Picture a methionine on a protein loop, with three prolines just before it and another close behind. It marks one side of a site that continues across leucine-rich strands to a helix bearing both leucines and arginines. The site belongs to our target, a nucleotidyltransferase family protein from Sphingomonas.

Here is the target sequence: MRVAVVLAAGRSRRFGRQNKLLARIGALSLIERTLAIARAAPVARVIVVTGHGRAAVTRAARGPRTTIVRARDHAEGMGASLRAALRALRPCERQMLLFLGDMPAVPPGMAGRLARALRAGDAGVRPAYRGRPGHPVLLRLPPPMVPKGDAGPGRGLAMRTVAGPRGCVQDIDTRQMLIRLAPKQSIVR

Our binder is a nanobody, which starts out like this: QVQLVESGGGMVQPGGSLRLSCAASGFIVDYYIMSWVRRAPGKGPEWVSYIYDSSGTADYADSVKGRFTISRDNAKNTLYLQMNSLKPEDTALYYCARIAIPPSLELEVIWGQGTQVTVSS

A model of the two together, with the target as the first chain:
């Protein structure tokens, strides 16, 4: 079974004092837009990993087929978030589709394309735009192991890429990027 | 610099037990997803179990549930696999593995040389 994971625990120091995930493009916040994409993906449910600004992000994240978990800040932000998501997995949930909460331009069909592109032996698949690896990222858990004779440092997993549009690499890091994306209406392309 | 060294393999009769150890250096095991993987003769690699936080939350392959237990000792920076009620189909080369998901979200696995487990009459 496949589960979507939306990482919403991070801070953005370049976005000023406000939690950027609550900033809006048109009628919806960044987190609400990302969640709409994740909920439309071919997944059994969505896990949202929260942290800083938790009450407001938690409220925005509520919805059907959604479990909210809190990242504990023990050692690493991303590592803590992923460990929180893994603890929330059911034993039958062996595929994880990872979304970043600040990427509202991910195409709704991209998740389905990744699911169809995953082959036996792949540890994961993700889009690439002009050589830049993008999101969402589909991971197989546990990943397949490479044979012993191919034991280079840090290698052991096949991560494939498929072509994806600019929205797969377009995150919102500053308020100026937010203003550029919201002239009159929502950016969902 | 990062190394995983497995030990504790050997020959055992069906129904027997073994405890595998994986000594880690160059990193702190509590900060990573740790796993055991095995490769049986003539077969591809198979994930056996993984453990992914300091509370000891773990998962197992269906073929080993109830018989195998993954654990770690953070003071010794060591991962363990307790294997009970061993069967001939458990015969394999067993690897310790560290799984990392870096900010790029590309899976990274570092693994050791493996330790042989042979279950035969």
């Amino acid at each position: 079974m496949r589960v979507a994971v939306v990482l919403a625990a991070g801070r953005s120091r370049r976005f000023g004092r406000q939690n950027k995930l609550l900033a809006r493009i048109g009628a919806l916040s960044l987190i609400e837009r990302t969640l709409a994409i994740a909920r439309a993906a071919p997944v059994a449910r969505v896990i949202v990993v929260t942290g800083h600004g938790r009450a407001a992000v938690t409220r925005a994240a509520r919805g059907p087929r959604t479990t909210i978990v809190r990242a504990r800040d023990h050692a690493e932000g991303m590592g803590a978030s992923l460990r929180a998501a893994l603890r929330a997995l059911r034993p039958c949930e062996r595929q994880m589709l990872l979304f970043l909460g600040d990427m509202p331009a991910v195409p709704p069909g991209m998740a389905g394309r990744l699911a169809r592109a995953l082959r036996a032996g792949d540890a994961g698949v993700r889009p690439a735009y002009r050589g830049r690896p993008g999101h969402p990222v589909l991971l197989r858990l546990p990943p397949p192991m490479v044979p012993k004779g191919d034991a280079g440092p840090g290698r052991g997993l096949a991560m494939r890429t498929v072509a994806g549009p600019r929205g797969c690499v377009q995150d919102i890091d500053t308020r100026q990027m937010l203003i550029r994306l919201a002239p009159k209406q929502s950016i969902v392309r | 610099q990062v190394q995983l060294v497995e030990s504790g393999g050997g020959m055992v009769q069906p129904g027997g037990s073994l405890r595998l150890s994986c000594a880690a250096s160059g990193f702190i095991v509590d900060y990573y997803i740790m796993s055991w993987v095995r490769r049986a003769p003539g077969k591809g690699p198979e994930w056996v179990s993984y453990i992914y936080d300091s509370s000891g939350t773990a998962d197992y392959a269906d073929s080993v549930k109830g018989r195998f237990t993954i654990s770690r000792d953070n003071a010794k920076n060591t991962l363990y696999l307790q294997m009970n009620s061993l069967k001939p189909e458990d015969t394999a080369l067993y690897y310790c593995a560290r799984i990392a998901i870096p900010p790029s979200l590309e899976l990274e696995v570092i693994w050791g040389q493996g330790t042989q487990v042979t279950v035969s009459s």

Residues are numbered sequentially along each chain, without an antibody scheme. At the start, the nanobody's framework lies against that methionine, Met145. Its CDR1 and CDR2 loops meet the helix, and CDR3 reaches over the strands. Every structure here is computed, and so is every verdict on whether a swap strengthens, weakens or maintains binding; nothing is measured. We compare each design with the best so far, which we call the template.

We begin with I99Y in CDR3, where the isoleucine only grazes target Pro143. Predicted affinity is lower. The design has no reliable modelled pose, so contacts cannot tell us why, and Ile99 stays.

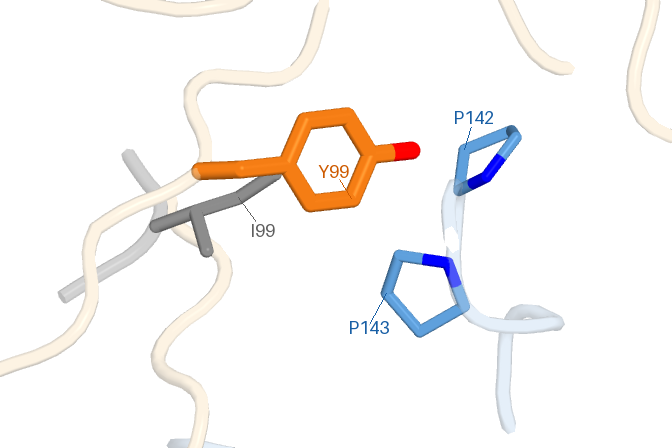
I99Y is shown near target Pro142 and Pro143, with the old side chain gray, the new one orange and target residues blue. These views use one predicted model apiece and draw its polar contacts as dashes; the description keeps to bonds found in a majority of the models.

In CDR2, D53P replaces an aspartate that rests against Arg87 of the target helix. Predicted affinity increases greatly. Proline touches both Leu86 and Arg87, and other binder residues gain contacts: Tyr31 with Arg87, Tyr52 with Leu89, and Tyr50 through a hydrogen bond to Arg94. The rigid ring may hold the loop in a suitable shape while covering a nonpolar patch. This design becomes the template.

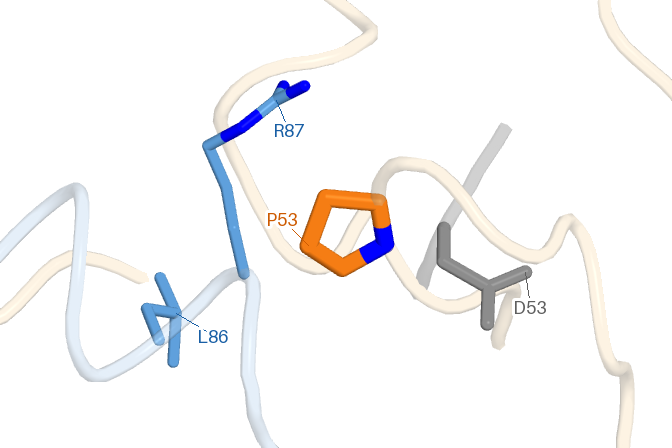
D53P is shown beside target Leu86 and Arg87, with the old binder laid onto the new pose.

Now consider Y52R+T57D. Binder Tyr52 lies along target Leu89, Arg90 and Pro91 and hydrogen-bonds to the backbone of Pro91, a residue that binder Thr57 also touches. The pair is predicted to impair binding severely. Arg52 keeps Leu89 and bonds to the backbone of target Glu93, and Asp57 stays on Pro91, but binder Asp30 and Tyr31 lose their hold on Arg87. Charges may sit poorly against leucine and proline, though we cannot blame either swap alone.

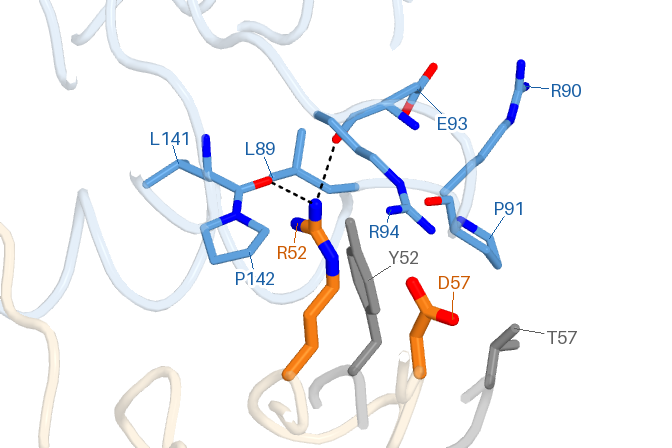
Y52R+T57D is shown along the target loop from Leu89 to Arg94.

Back in CDR3, L107E changes a leucine nestled among target Ala123, Leu139, Leu141 and Pro143. Predicted affinity is much lower. The nanobody shifts on the target, and the glutamate forms a salt bridge with Arg83 on the helix. That ion pair apparently cannot repay the loss of a leucine from its hydrophobic surroundings.

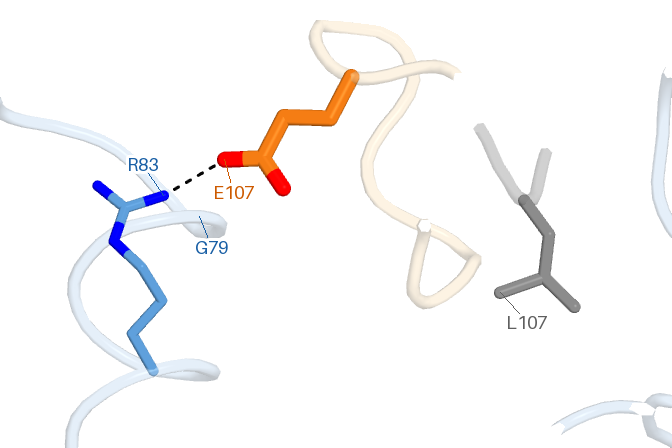
L107E is shown with target Gly79 and Arg83, with the old binder laid onto the new pose.

Y52F removes just the hydroxyl from the tyrosine that bonds to the target's Pro91 backbone. Predicted affinity is about the same. Phenylalanine keeps target Leu89 and now meets Arg94, Leu141 and Pro142. The hydrogen bond seems dispensable, or else the new packing makes up for it. The template keeps tyrosine.

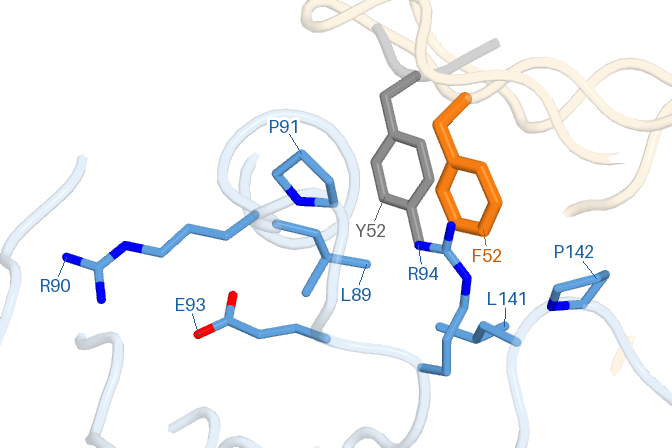
Y52F is shown among target Leu89, Pro91, Arg94, Leu141 and Pro142.

Y52L+S54E changes that same tyrosine together with a serine that leans on target Arg87. Predicted affinity is higher. Leu52 retains the Leu89 contact, while Glu54 forms salt bridges with target Arg72, Arg83 and Arg87, and binder Asp30 lets go of Arg87. A carboxylate amid arginines is a plausible source of the gain, but the leucine may contribute too. Both swaps enter the template.

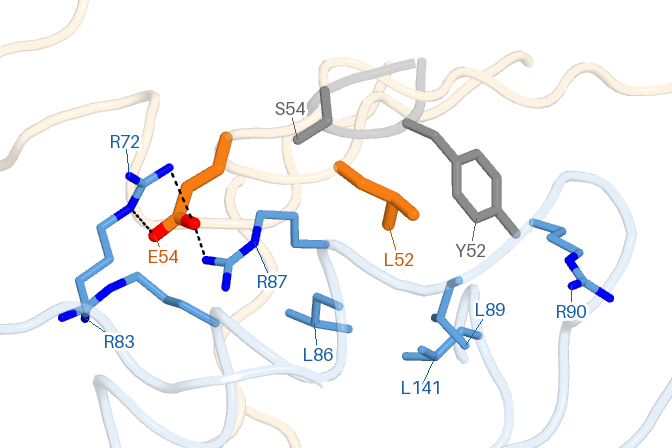
Y52L+S54E is shown with target Arg72, Arg83, Arg87 and Leu89.

What about I101T? This CDR3 isoleucine sits against target Leu82, Leu86 and Leu139. Predicted affinity decreases sharply. Threonine only brushes Leu82 and Leu86, and binder Glu106 loses its salt bridge to target Arg126. Although branched like isoleucine, threonine is probably too small and polar for this cluster of leucines.

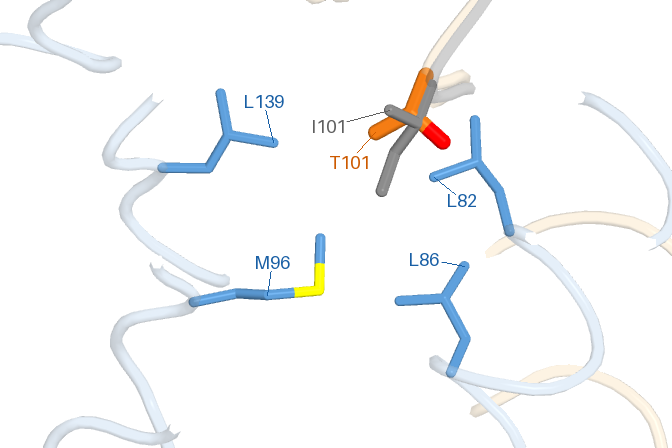
I101T is shown facing target Leu82, Leu86, Met96 and Leu139.

S55W puts a large ring in place of a CDR2 serine that touches target Arg87. Predicted binding is essentially unchanged. The tryptophan lies against target Arg72 instead, which suggests that this edge has room for bulk but offers little reward for it. We keep serine.

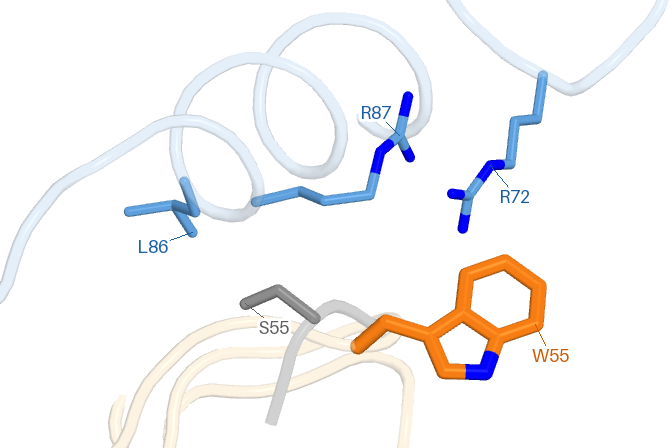
S55W is shown near target Arg72, Leu86 and Arg87.

With L107I, we move the branch point of the leucine that now contacts target Leu139, Leu141 and Pro143. Predicted affinity holds roughly steady. Isoleucine keeps Pro143 and adds a hydrogen bond between its backbone and that of target Leu157. Set beside the glutamate result, this suggests that hydrophobic character matters more here than exact shape. Leucine remains in the template.

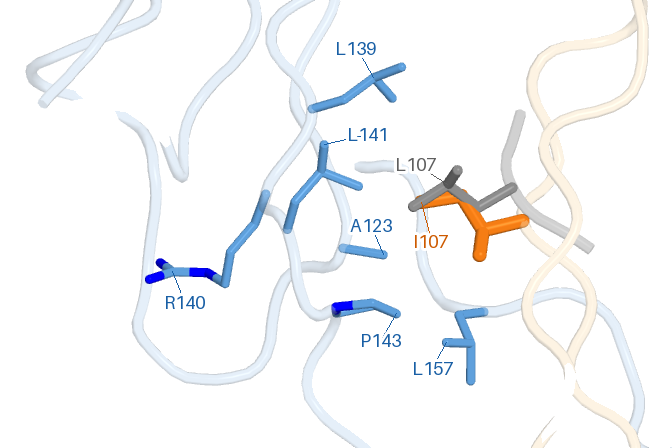
L107I is shown with target Leu139, Leu141, Pro143 and Leu157.

E54L replaces the glutamate that pairs with target Arg72, Arg83 and Arg87. This swap is predicted to impair binding greatly. Leucine still touches Arg87, but it can form no salt bridges. Because position 54 changes alone here, we have better grounds to infer that its negative charge matters.

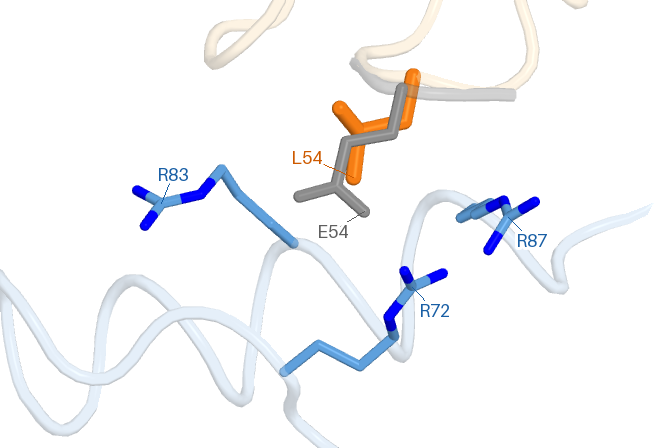
E54L is shown facing target Arg72, Arg83 and Arg87.

At the beginning of CDR2, Y50V shortens a tyrosine that covers target Leu141 and Pro142. Predicted affinity is far lower. Valine scarcely reaches Pro142, and the backbone of binder Tyr60 loses its hydrogen bond to target Arg94. The ring probably spans a gap that valine cannot fill.

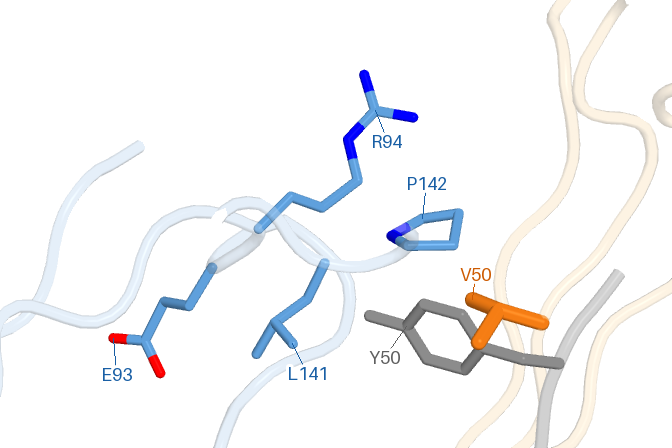
Y50V is shown with target Glu93, Arg94, Leu141 and Pro142.

Over in CDR1, I33T alters an isoleucine lying between target Leu86 and Leu141. We see a large decrease in predicted affinity. Threonine makes only glancing contact with Leu86, and gains elsewhere, including a hydrogen bond from binder Tyr50 to the target's Pro91 backbone, do not compensate. As at position 101, the likely cost is lost nonpolar packing.

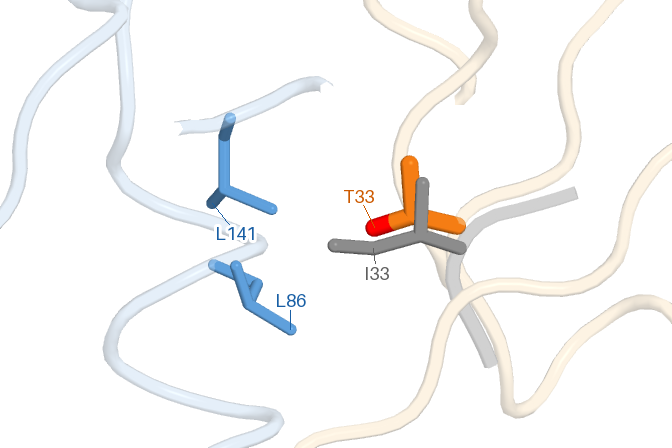
I33T is shown beside target Leu86 and Leu141.

T57S trims a methyl group from the threonine resting on target Pro91. There is little change in predicted affinity. Serine still touches the proline, and binder Tyr50 and Leu52 now reach it as well, so the methyl appears to matter little. The template retains threonine.

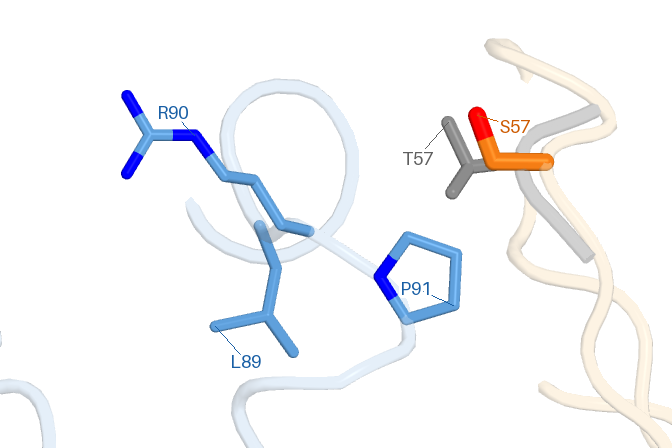
T57S is shown along target Leu89, Arg90 and Pro91.

Nearby, D59I replaces an aspartate that makes a salt bridge to target Arg94 and a hydrogen bond to the backbone of Cys92. The swap is predicted to improve binding. Isoleucine gives up both interactions and settles against target Pro91. A charged group must shed water to make such bonds, so covering the proline may simply be the better bargain. We carry Ile59 forward.

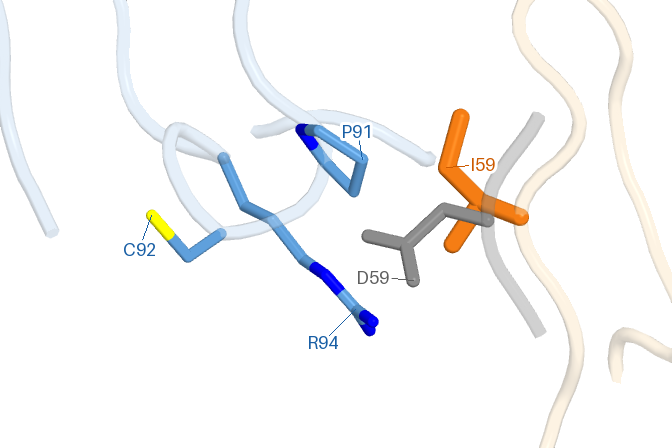
D59I is shown with target Pro91, Cys92 and Arg94.

L52F puts an aromatic ring back where the template's leucine touches target Leu89. Predicted affinity decreases. Phenylalanine also touches Leu89, but binder Tyr50 loses target Leu141, and binder Trp47 trades Arg94 for Pro143 and Met145. Since phenylalanine and tyrosine come out about level in the earlier comparison, the smaller leucine may suit its neighbors better than either ring. It stays.

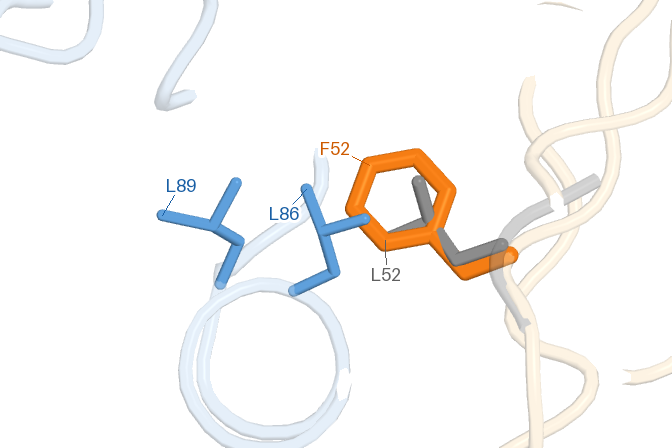
L52F is shown next to target Leu86 and Leu89.

I101D places an aspartate where isoleucine meets target Leu82, Leu86 and Leu139. Predicted affinity is very much lower. The aspartate just skims target Gly77, Met78, Gly79 and Leu82, and the backbone of binder Ser104 loses its hydrogen bond to target Arg126. Leucines offer a carboxylate no partner, and together with the threonine result this points to a need for nonpolar bulk.

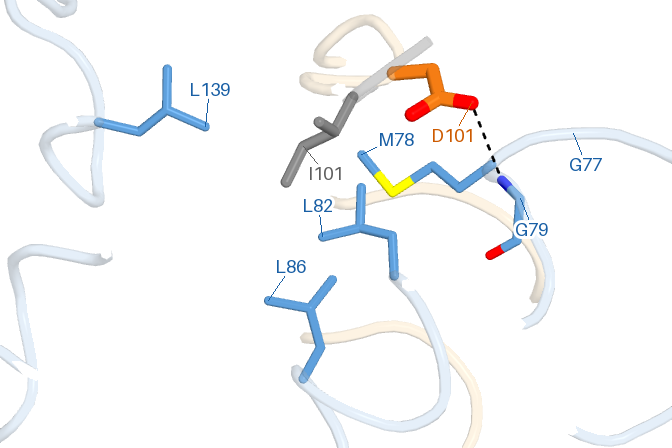
I101D is shown with target Gly77, Met78, Gly79, Leu82, Leu86 and Leu139.

Y31D+L105F changes two loops at once. Binder Tyr31 rests on target Arg83, while binder Leu105 tucks against Leu82, Leu98 and Val137. Predicted affinity stays about level. Asp31 remains on Arg83, and Phe105 keeps the leucine's partners while adding target Leu7, Met78, Leu100 and His135. Those extra contacts bring no net gain, and we cannot tell whether both swaps are neutral or one offsets the other. Neither is kept.

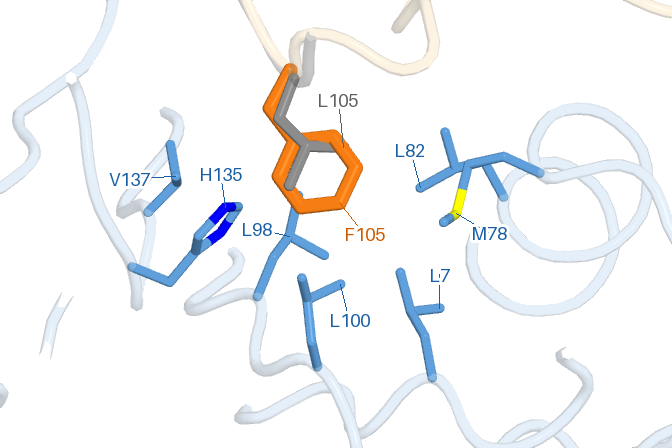
L105F is shown among target Leu7, Met78, Leu82, Leu98, Leu100, His135 and Val137.

The best design of the series therefore carries Y52L+D53P+S54E+D59I. Its predicted affinity is much higher than that of the start, and its interface is modelled with confidence.

Here is its sequence: QVQLVESGGGMVQPGGSLRLSCAASGFIVDYYIMSWVRRAPGKGPEWVSYILPESGTAIYADSVKGRFTISRDNAKNTLYLQMNSLKPEDTALYYCARIAIPPSLELEVIWGQGTQVTVSS

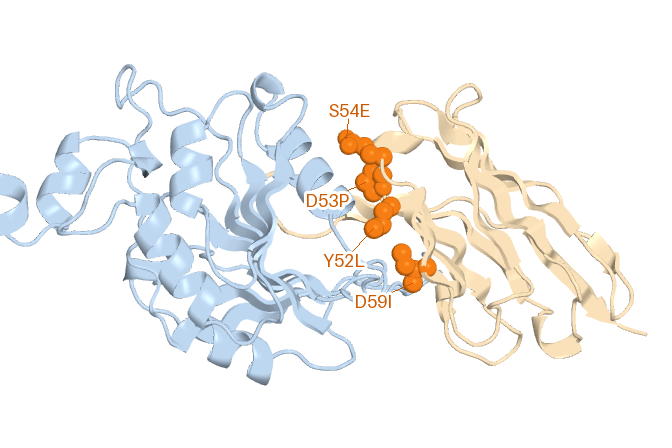
The whole final complex is shown with the target pale blue, the binder pale orange and the side chains that differ from the start as orange spheres.

So what does this target want from a binder? The predictions favor a hydrophobic center, with binder Ile33 and Ile101 on the patch formed by target Leu82, Leu86, Leu139 and Leu141. Beside them, they favor a large side chain such as tyrosine at binder position 50, and leucine or isoleucine at 107. The framework's Pro45 and Trp111 cover the target loop around Met145, although no swap tests them.

Along CDR2, the predictions favor leucine over phenylalanine at 52, proline at 53 against target Leu86, glutamate at 54 facing target Arg83 and Arg87, and isoleucine at 59 against target Pro91. Binder positions 55 and 57 look more forgiving, accepting tryptophan and serine respectively.

To preserve predicted affinity, avoid small polar residues at 33 and 101, a negative charge at 101 or 107, a short side chain at 50, the combination of Arg52 and Asp57, and loss of the carboxylate at 54. In these models, negative charge pays where it meets the arginines of the helix, and nonpolar side chains do best against the target's leucines and prolines.